# Side-chain replacements in a minibinder against TorS

The binder covers a mostly helical surface on TorS, the TMAO reductase system sensor from Thalassobacter, where acidic side chains lie beside hydrophobic and small polar ones. The target sequence shown may be a single domain of the protein. All structures and binding outcomes here come from computation, not from measurement.

Target sequence: MIDWDRVAELRDEIGAEDLATVIEMFLEEVAEKLQEVMDGSSKAALSEDMHFLRSSALNIGFLKLAEMCAAVEEKAGVGHLNADIAAISACYEASAKELREHEGIRAA

Starting binder, 77 residues: MSREERIAALKAKIGRYEKLEPIALKIRNVEEAKANDPNPPDPPRARGPFRNAREEFDHVSRKLPELKAELREVQAQ

Predicted starting complex, target first:
């Protein structure tokens, strides 16, 4: 799901505050795009948006989300995306939960 | 989407991208230095992180003026 070695590396390189900001902004971008697709907004730019989200996910180590974004990017022009969007939504929730629980268990 | 809702959404996205841009640049610069390291660690780190960091920064830098122009157009209506 998440490459924790990459997350730790970024934390060391840019600081915990900037890392938290970039992760938060990434998760907000994913949530916004998922809402746009669920609302039936135009899918004309979906391939480009998924390409950006894939690059962002890989940059911060969200490996599973990156895989899902790549799948949607590949299928964006052909329709029938409901299953792929549901998979990204589930992956988004699981990734956010894993991140939250990792930080909350750190003191053990 | 109403005009007011569209304005609010554009402003929110502009704010996120403005906050993200300097951080994306910082990451790009760090990853560029690692990609140019003549003595990479063993095993060699993949060169993908610099590509990903560059793509993210390039996207944010390109989109910001486009989003601001879109906001001005909507506000002028």
């Amino acid at each position: 799901m998440i490459d924790w070695d990459r997350v730790a590396e970024l934390r060391d390189e840019i600081g915990a505050e900037d890392l938290a900001t970039v992760i938060e902004m990434f998760l907000e971008e994913v949530a916004e795009k998922l809402q746009e697709v669920m609302d039936g907004s135009s899918k004309a730019a979906l391939s480009e948006d998924m390409h950006f989200l894939r690059s962002s996910a890989l940059n911060i180590g969200f490996l599973k989300l990156a895989e899902m974004c790549a799948a949607v990017e590949e299928k964006a022009g052909v329709g029938h995306l409901n299953a792929d969007i549901a998979a990204i939504s589930a992956c988004y929730e699981a990734s956010a939960k894993e991140l939250r629980e990792h930080e909350g268990i750190r003191a053990a | 989407m109403s005009r007011e809702e569209r304005i609010a959404a554009l402003k929110a996205k502009i704010g996120r991208y403005e906050k993200l841009e300097p951080i994306a640049l910082k990451i790009r610069n760090v990853e560029e230095a690692k990609a140019n390291d003549p003595n990479p660690p063993d095993p060699p780190r993949a060169r993908g992180p610099f590509r990903n960091a560059r793509e993210e920064f390039d996207h944010v830098s390109r989109k910001l003026p486009e989003l601001k122009a879109e906001l001005r157009e909507v506000q002028a209506q």

The binder's helix 1 runs along target residues from R6 to E32, while its helix 2 mainly meets the target stretch from F52 to N59. Each variant is made from, and compared with, the template: the best design so far.

## K34Y

Q: What verdict would you give K34Y for predicted binding to the target?

A: Unfavourable; predicted binding goes down sharply. On helix 1, the binder's K34 forms salt bridges with target E9 and E13, despite lying near the positive target R6. With tyrosine, the binder cannot be placed reliably. Losing a positive charge beside these glutamates is the likely cause.

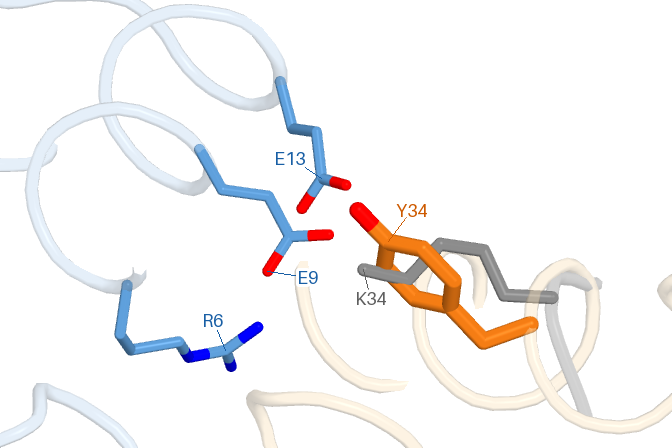
K34Y laid onto the template's pose, with the old side chain in gray, the new one in orange, and target R6, E9 and E13 in blue. The close-ups each come from a single predicted structure, whose polar contacts are dashed; the text follows the consensus of the predictions, so the two can differ.

## Y17K

Q: In the computational model, does Y17K tighten or loosen the complex?

A: It loosens the modelled complex. The binder's Y17, on helix 1, rests against target E29 and hydrogen-bonds to it. Lysine instead forms salt bridges with target E29 and E32, while the bridge from binder K26 to target D18 disappears. The new charge pairs may not repay the loss of a large, uncharged side chain.

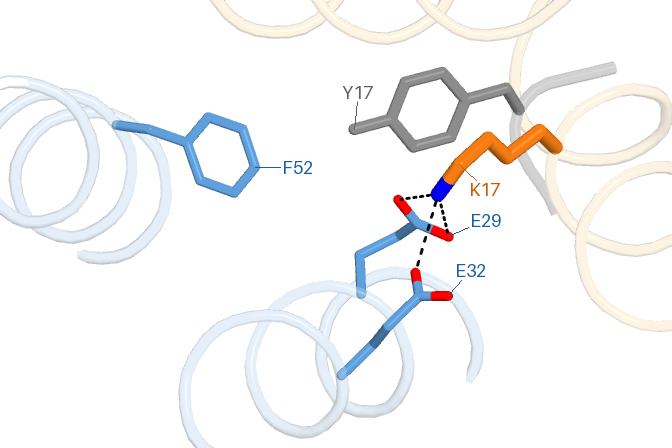
Y17K with target E29, E32 and F52.

## I27F

Q: Is I27F predicted to strengthen binding to the target?

A: No, predicted binding gets much weaker. The binder's I27, on helix 1, nestles against the hydrophobic target residues L10 and I14. The variant yields no dependable arrangement of the complex. Phenylalanine is also hydrophobic, so its larger, rigid ring probably fits this spot poorly.

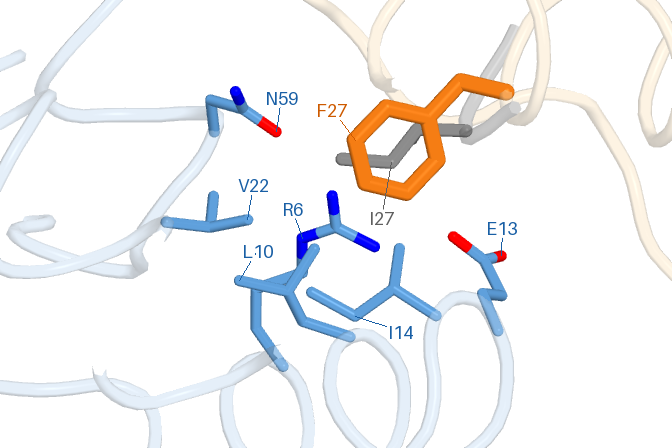
I27F among target residues including L10, I14 and V22.

## E31R

Q: Pick the word for the E31R variant's predicted binding: stronger or weaker?

A: Weaker, as modelled. The binder's E31, on helix 1, pairs with target R6 but sits near the similarly charged target E13. Arginine could relieve that repulsion, yet it leaves the binder's placement uncertain. The attraction to target R6, which arginine would turn into repulsion, seems to matter more.

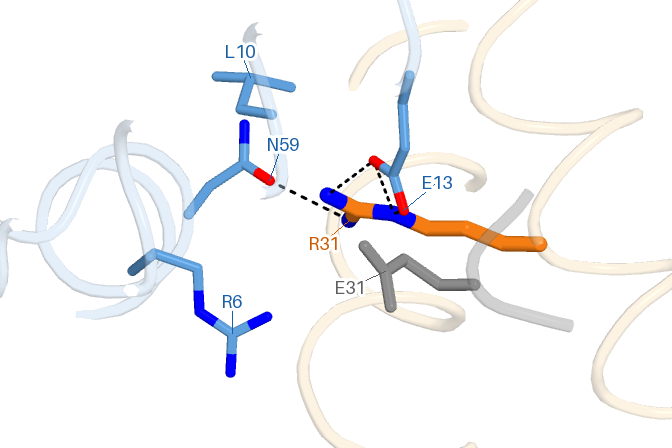
E31R with target R6, L10, E13 and N59.

## K26Y

Q: How would you judge K26Y for computed binding?

A: Unfavourable; computed binding falls a long way. The binder's K26, on helix 1, lies against target I14, hydrogen-bonds to its backbone and forms a salt bridge with target D18. No trustworthy complex emerges with tyrosine, suggesting that a flexible, charged chain suits this site better than a ring.

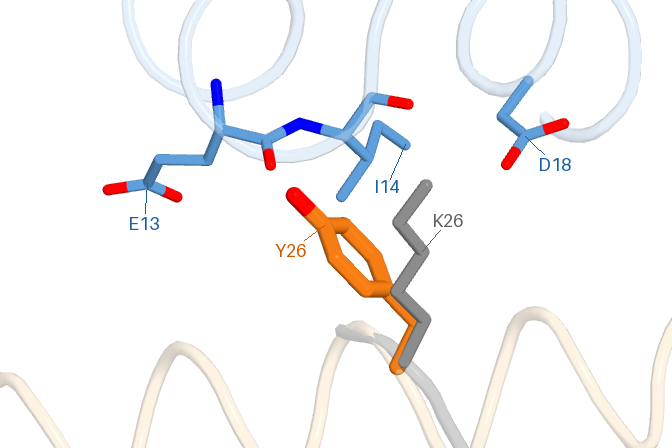
K26Y laid onto the template's pose, with target E13, I14 and D18.

## K13N

Q: Does K13N tighten or loosen the modelled complex?

A: It loosens the modelled complex. On helix 1, the binder's K13 makes salt bridges to target E29 and E32. Asparagine is shorter and neutral, so it presumably cannot hold this acidic patch, although the variant's position is too uncertain to assign contacts.

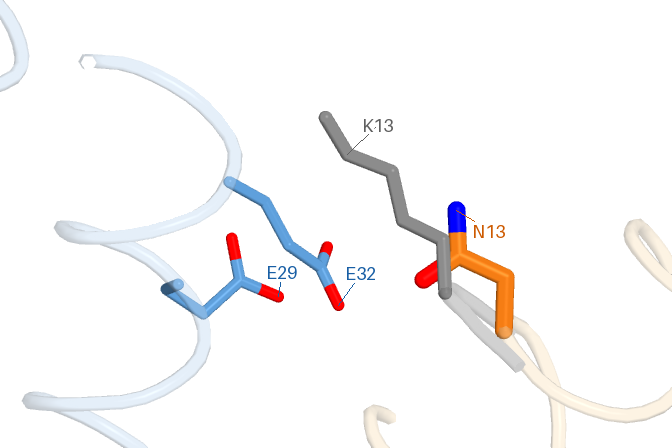
K13N with target E29 and E32.

## Y17L

Q: Does Y17L strengthen predicted binding?

A: No, predicted binding stays about the same, and the template is kept. Leucine only grazes target E29, giving up tyrosine's hydrogen bond and close fit. That bond therefore looks dispensable. Together with Y17K, this suggests that binder position 17 prefers an uncharged, fairly hydrophobic side chain.

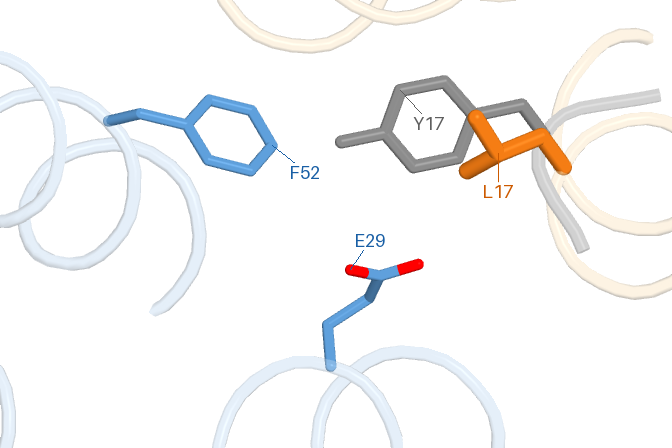
Y17L with target E29 and F52.

## A53D

Q: Which word fits the A53D variant's expected binding: stronger or weaker?

A: Weaker, by a wide predicted margin. The binder's A53, on helix 2, makes only glancing contact with target N59, and aspartate leaves the binder without a reliable placement. That light contact explains little, though there may be no room for a larger, charged group.

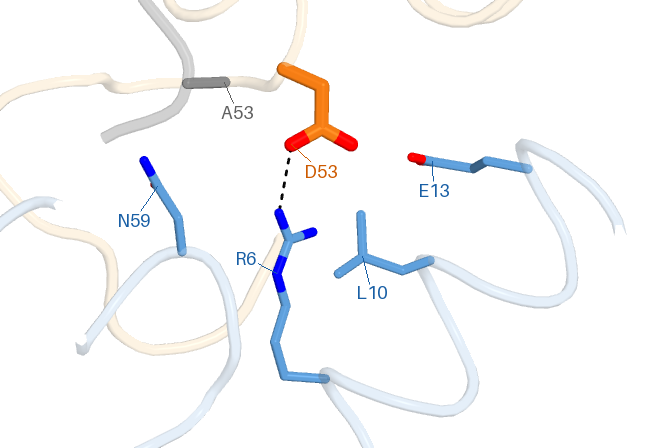
A53D with target R6, L10, E13 and N59.

## L20Y

Q: What is your verdict on L20Y for predicted binding?

A: Favourable; predicted binding goes up, and this variant becomes the template. The binder's L20, on helix 1, touches target V22, whereas tyrosine covers target V22 and M25. The ring plausibly buries more of this hydrophobic patch. Elsewhere, binder H59 gains a hydrogen bond to target E29, while binder R16 leaves target M25 and binder K26 loses its salt bridge to target D18.

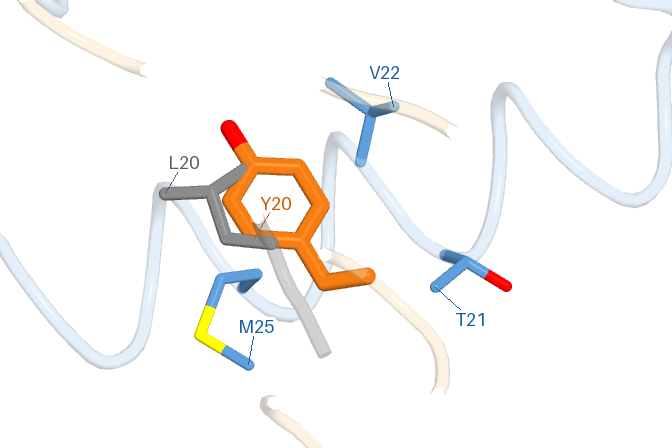
L20Y with target T21, V22 and M25.

## P49D

Q: In the model, does P49D tighten or loosen the complex?

A: It tightens the modelled complex and joins L20Y in the template. The binder's P49, in helix 2, has no consistent contact with the target. Aspartate forms a salt bridge with target R6, despite the nearby negative charge of target E9, and binder R45 gains a bridge to target D3. These attractions may account for the gain, as might replacing proline within a helix.

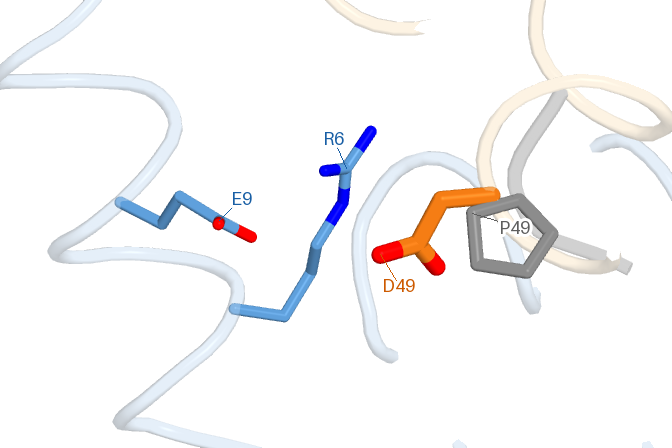
P49D with target R6 and E9.

## K19E+E55V

Q: Is K19E+E55V expected to strengthen binding?

A: No, expected binding is about level, and neither replacement is kept. On helix 1, binder E19 retains lysine's contact with target T21 and adds a hydrogen bond. On helix 2, binder V55 trades glutamate's hydrogen bonds to target H51 and S55 for close contact with that serine. The replacements could each be harmless or could cancel out.

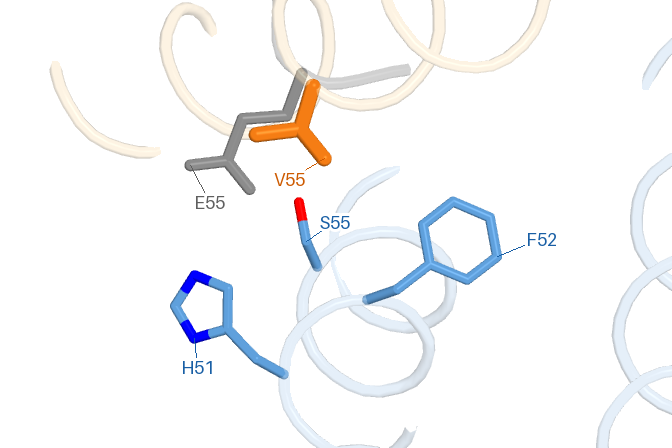
E55V with target H51, F52 and S55.

## I23K+V30A

Q: Choose a word for the I23K+V30A variant's computed binding: stronger or weaker?

A: Stronger, as computed, and both helix 1 replacements enter the template. Binder I23 lies against target D18 and T21; lysine lies against target D18 and V22 and adds a salt bridge to the aspartate. Its hydrocarbon stem and charged tip seem suited to this boundary between hydrophobic and acidic surface.

Binder A30 touches target E13, as valine does. Among other shifts, binder R45 gains a salt bridge to target E9, while binder D49 loses its bridge to target R6. Neither replacement is tested alone, so the credit belongs to the pair.

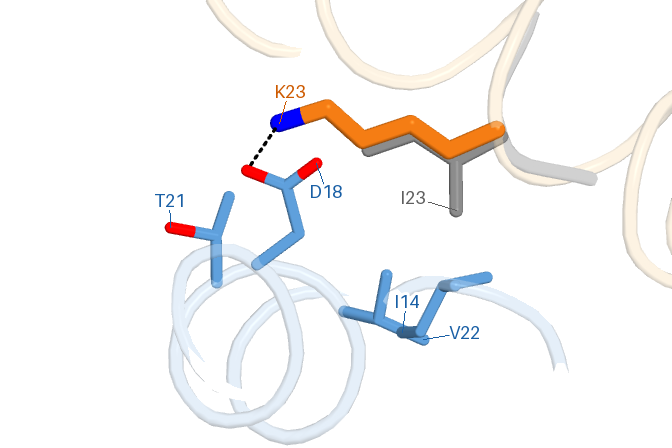
I23K with target I14, D18, T21 and V22.

## K23H

Q: What verdict does K23H earn for modelled binding?

A: Unfavourable; modelled binding drops steeply. Histidine keeps lysine's contact with target D18 and V22 but not the salt bridge, and binder K63 loses its bridge to target E32. Shorter and mostly neutral, histidine is probably a poor partner for the target aspartate.

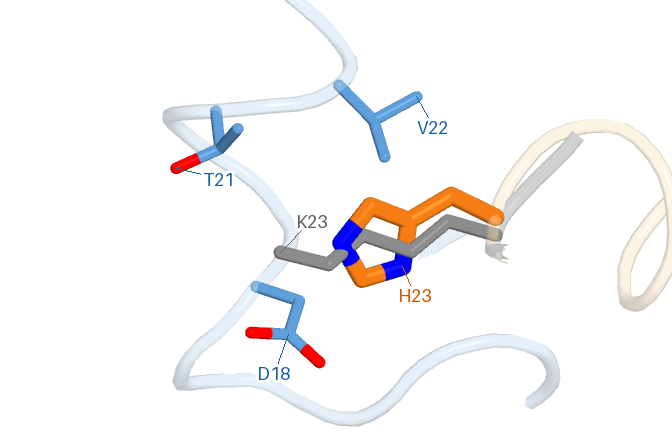
K23H with target D18, T21 and V22.

## R16M+Y20D

Q: Does R16M+Y20D tighten or loosen the computed complex?

A: It loosens the computed complex greatly. On helix 1, binder R16 contacts target M25 and pairs with target E28, while binder Y20 covers target V22 and M25. The variant has no credible bound arrangement. Methionine cannot form the salt bridge, and aspartate would put charge against a hydrophobic patch; either or both could be responsible.

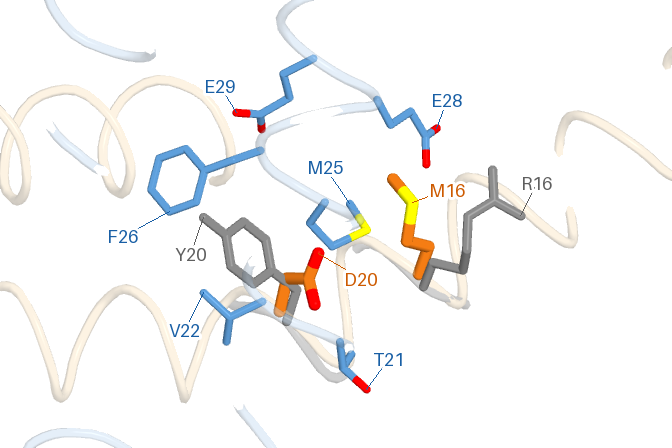
R16M+Y20D laid onto the template's pose, with target residues including V22, M25 and E28.

## K26F

Q: Does K26F strengthen binding in the model?

A: No, modelled binding gets far weaker. In this template, binder K26 only brushes target E13 and I14, and phenylalanine sits more closely against both. The contacts do not explain the loss. With K26Y, it suggests that aromatic rings are unwelcome here, whether or not the lysine they replace reaches target D18.

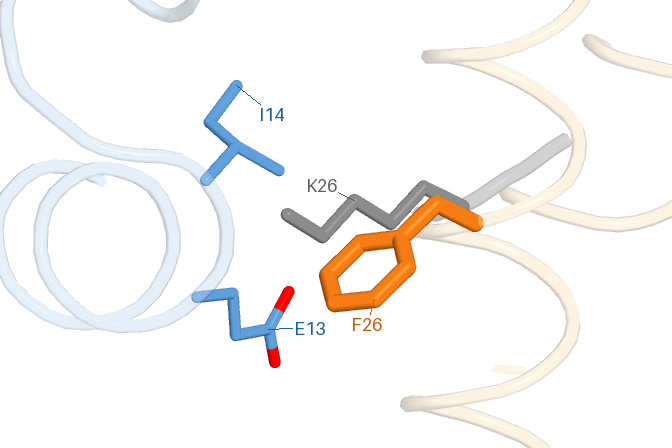
K26F with target E13 and I14.

## E55S

Q: Stronger or weaker: which describes the E55S variant's predicted binding?

A: Much weaker, in the prediction. Binder E55 hydrogen-bonds to target H51 and S55 and leans on the histidine. The new serine scarcely reaches target S55, and binder R45 loses its salt bridge to target E9. Since valine is tolerated alongside K19E, lost side-chain contact may matter more than lost hydrogen bonds.

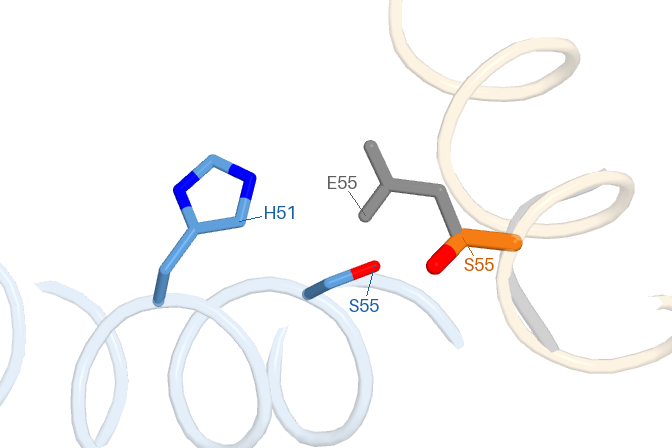
The binder's E55S with target H51 and S55.

## Y20V

Q: What verdict would you give Y20V for expected binding?

A: Unfavourable; expected binding goes down a great deal. Valine touches target T21 and M25 but gives up target V22, which both leucine and tyrosine reach. Binder R16 also leaves target M25. Although binder D49 regains its salt bridge to target R6, valine appears too small to cover the hydrophobic patch.

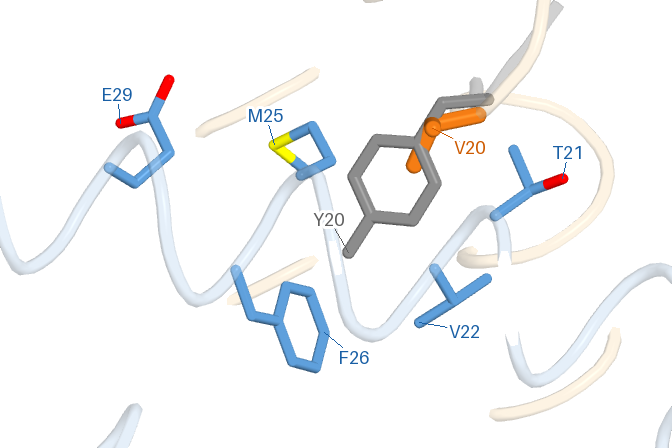
Y20V with target residues including T21, V22 and M25.

## What this target wants from a binder

The best design carries L20Y+I23K+V30A+P49D. It is predicted to bind far better than the starting binder, and its interface is modelled with confidence.

Final sequence: MSREERIAALKAKIGRYEKYEPKALKIRNAEEAKANDPNPPDPPRARGDFRNAREEFDHVSRKLPELKAELREVQAQ

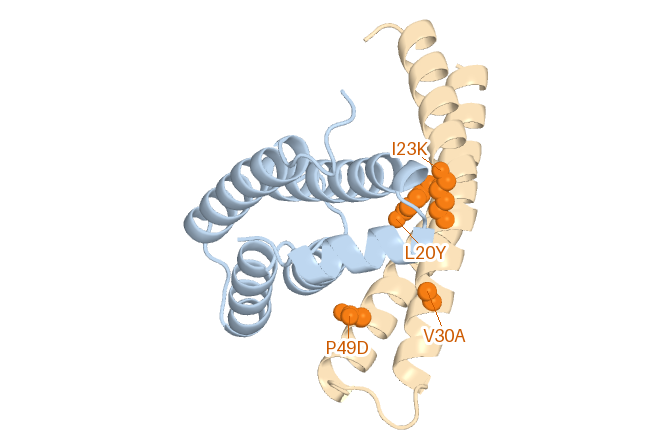
The whole final complex, with the target in pale blue, the binder in pale orange and side chains that differ from the start as orange spheres.

Along binder helix 1, the predictions favour a hydrophobic centre: a large side chain such as Y20 over target V22 and M25, and I27 against target L10, I14 and V22. Around it they favour matched charges, with binder K13 facing target E32, binder K34 facing target E9 and E13, and binder E31 facing target R6. Binder K23, introduced together with A30, pairs with target D18. Binder position 17 accepts tyrosine or leucine.

On binder helix 2, they favour aspartate over proline at 49, although its salt bridge does not persist, and alanine over aspartate at 53. Binder position 55 seems to need enough side chain to meet target S55, as glutamate does.

The predictions argue against aromatic rings at binder positions 26 and 27, histidine at 23, valine at 20, serine at 55, and removing or reversing the charges at 13, 31 and 34. They also disfavour lysine at 17, a reminder that added positive charge does not help everywhere on an acidic surface.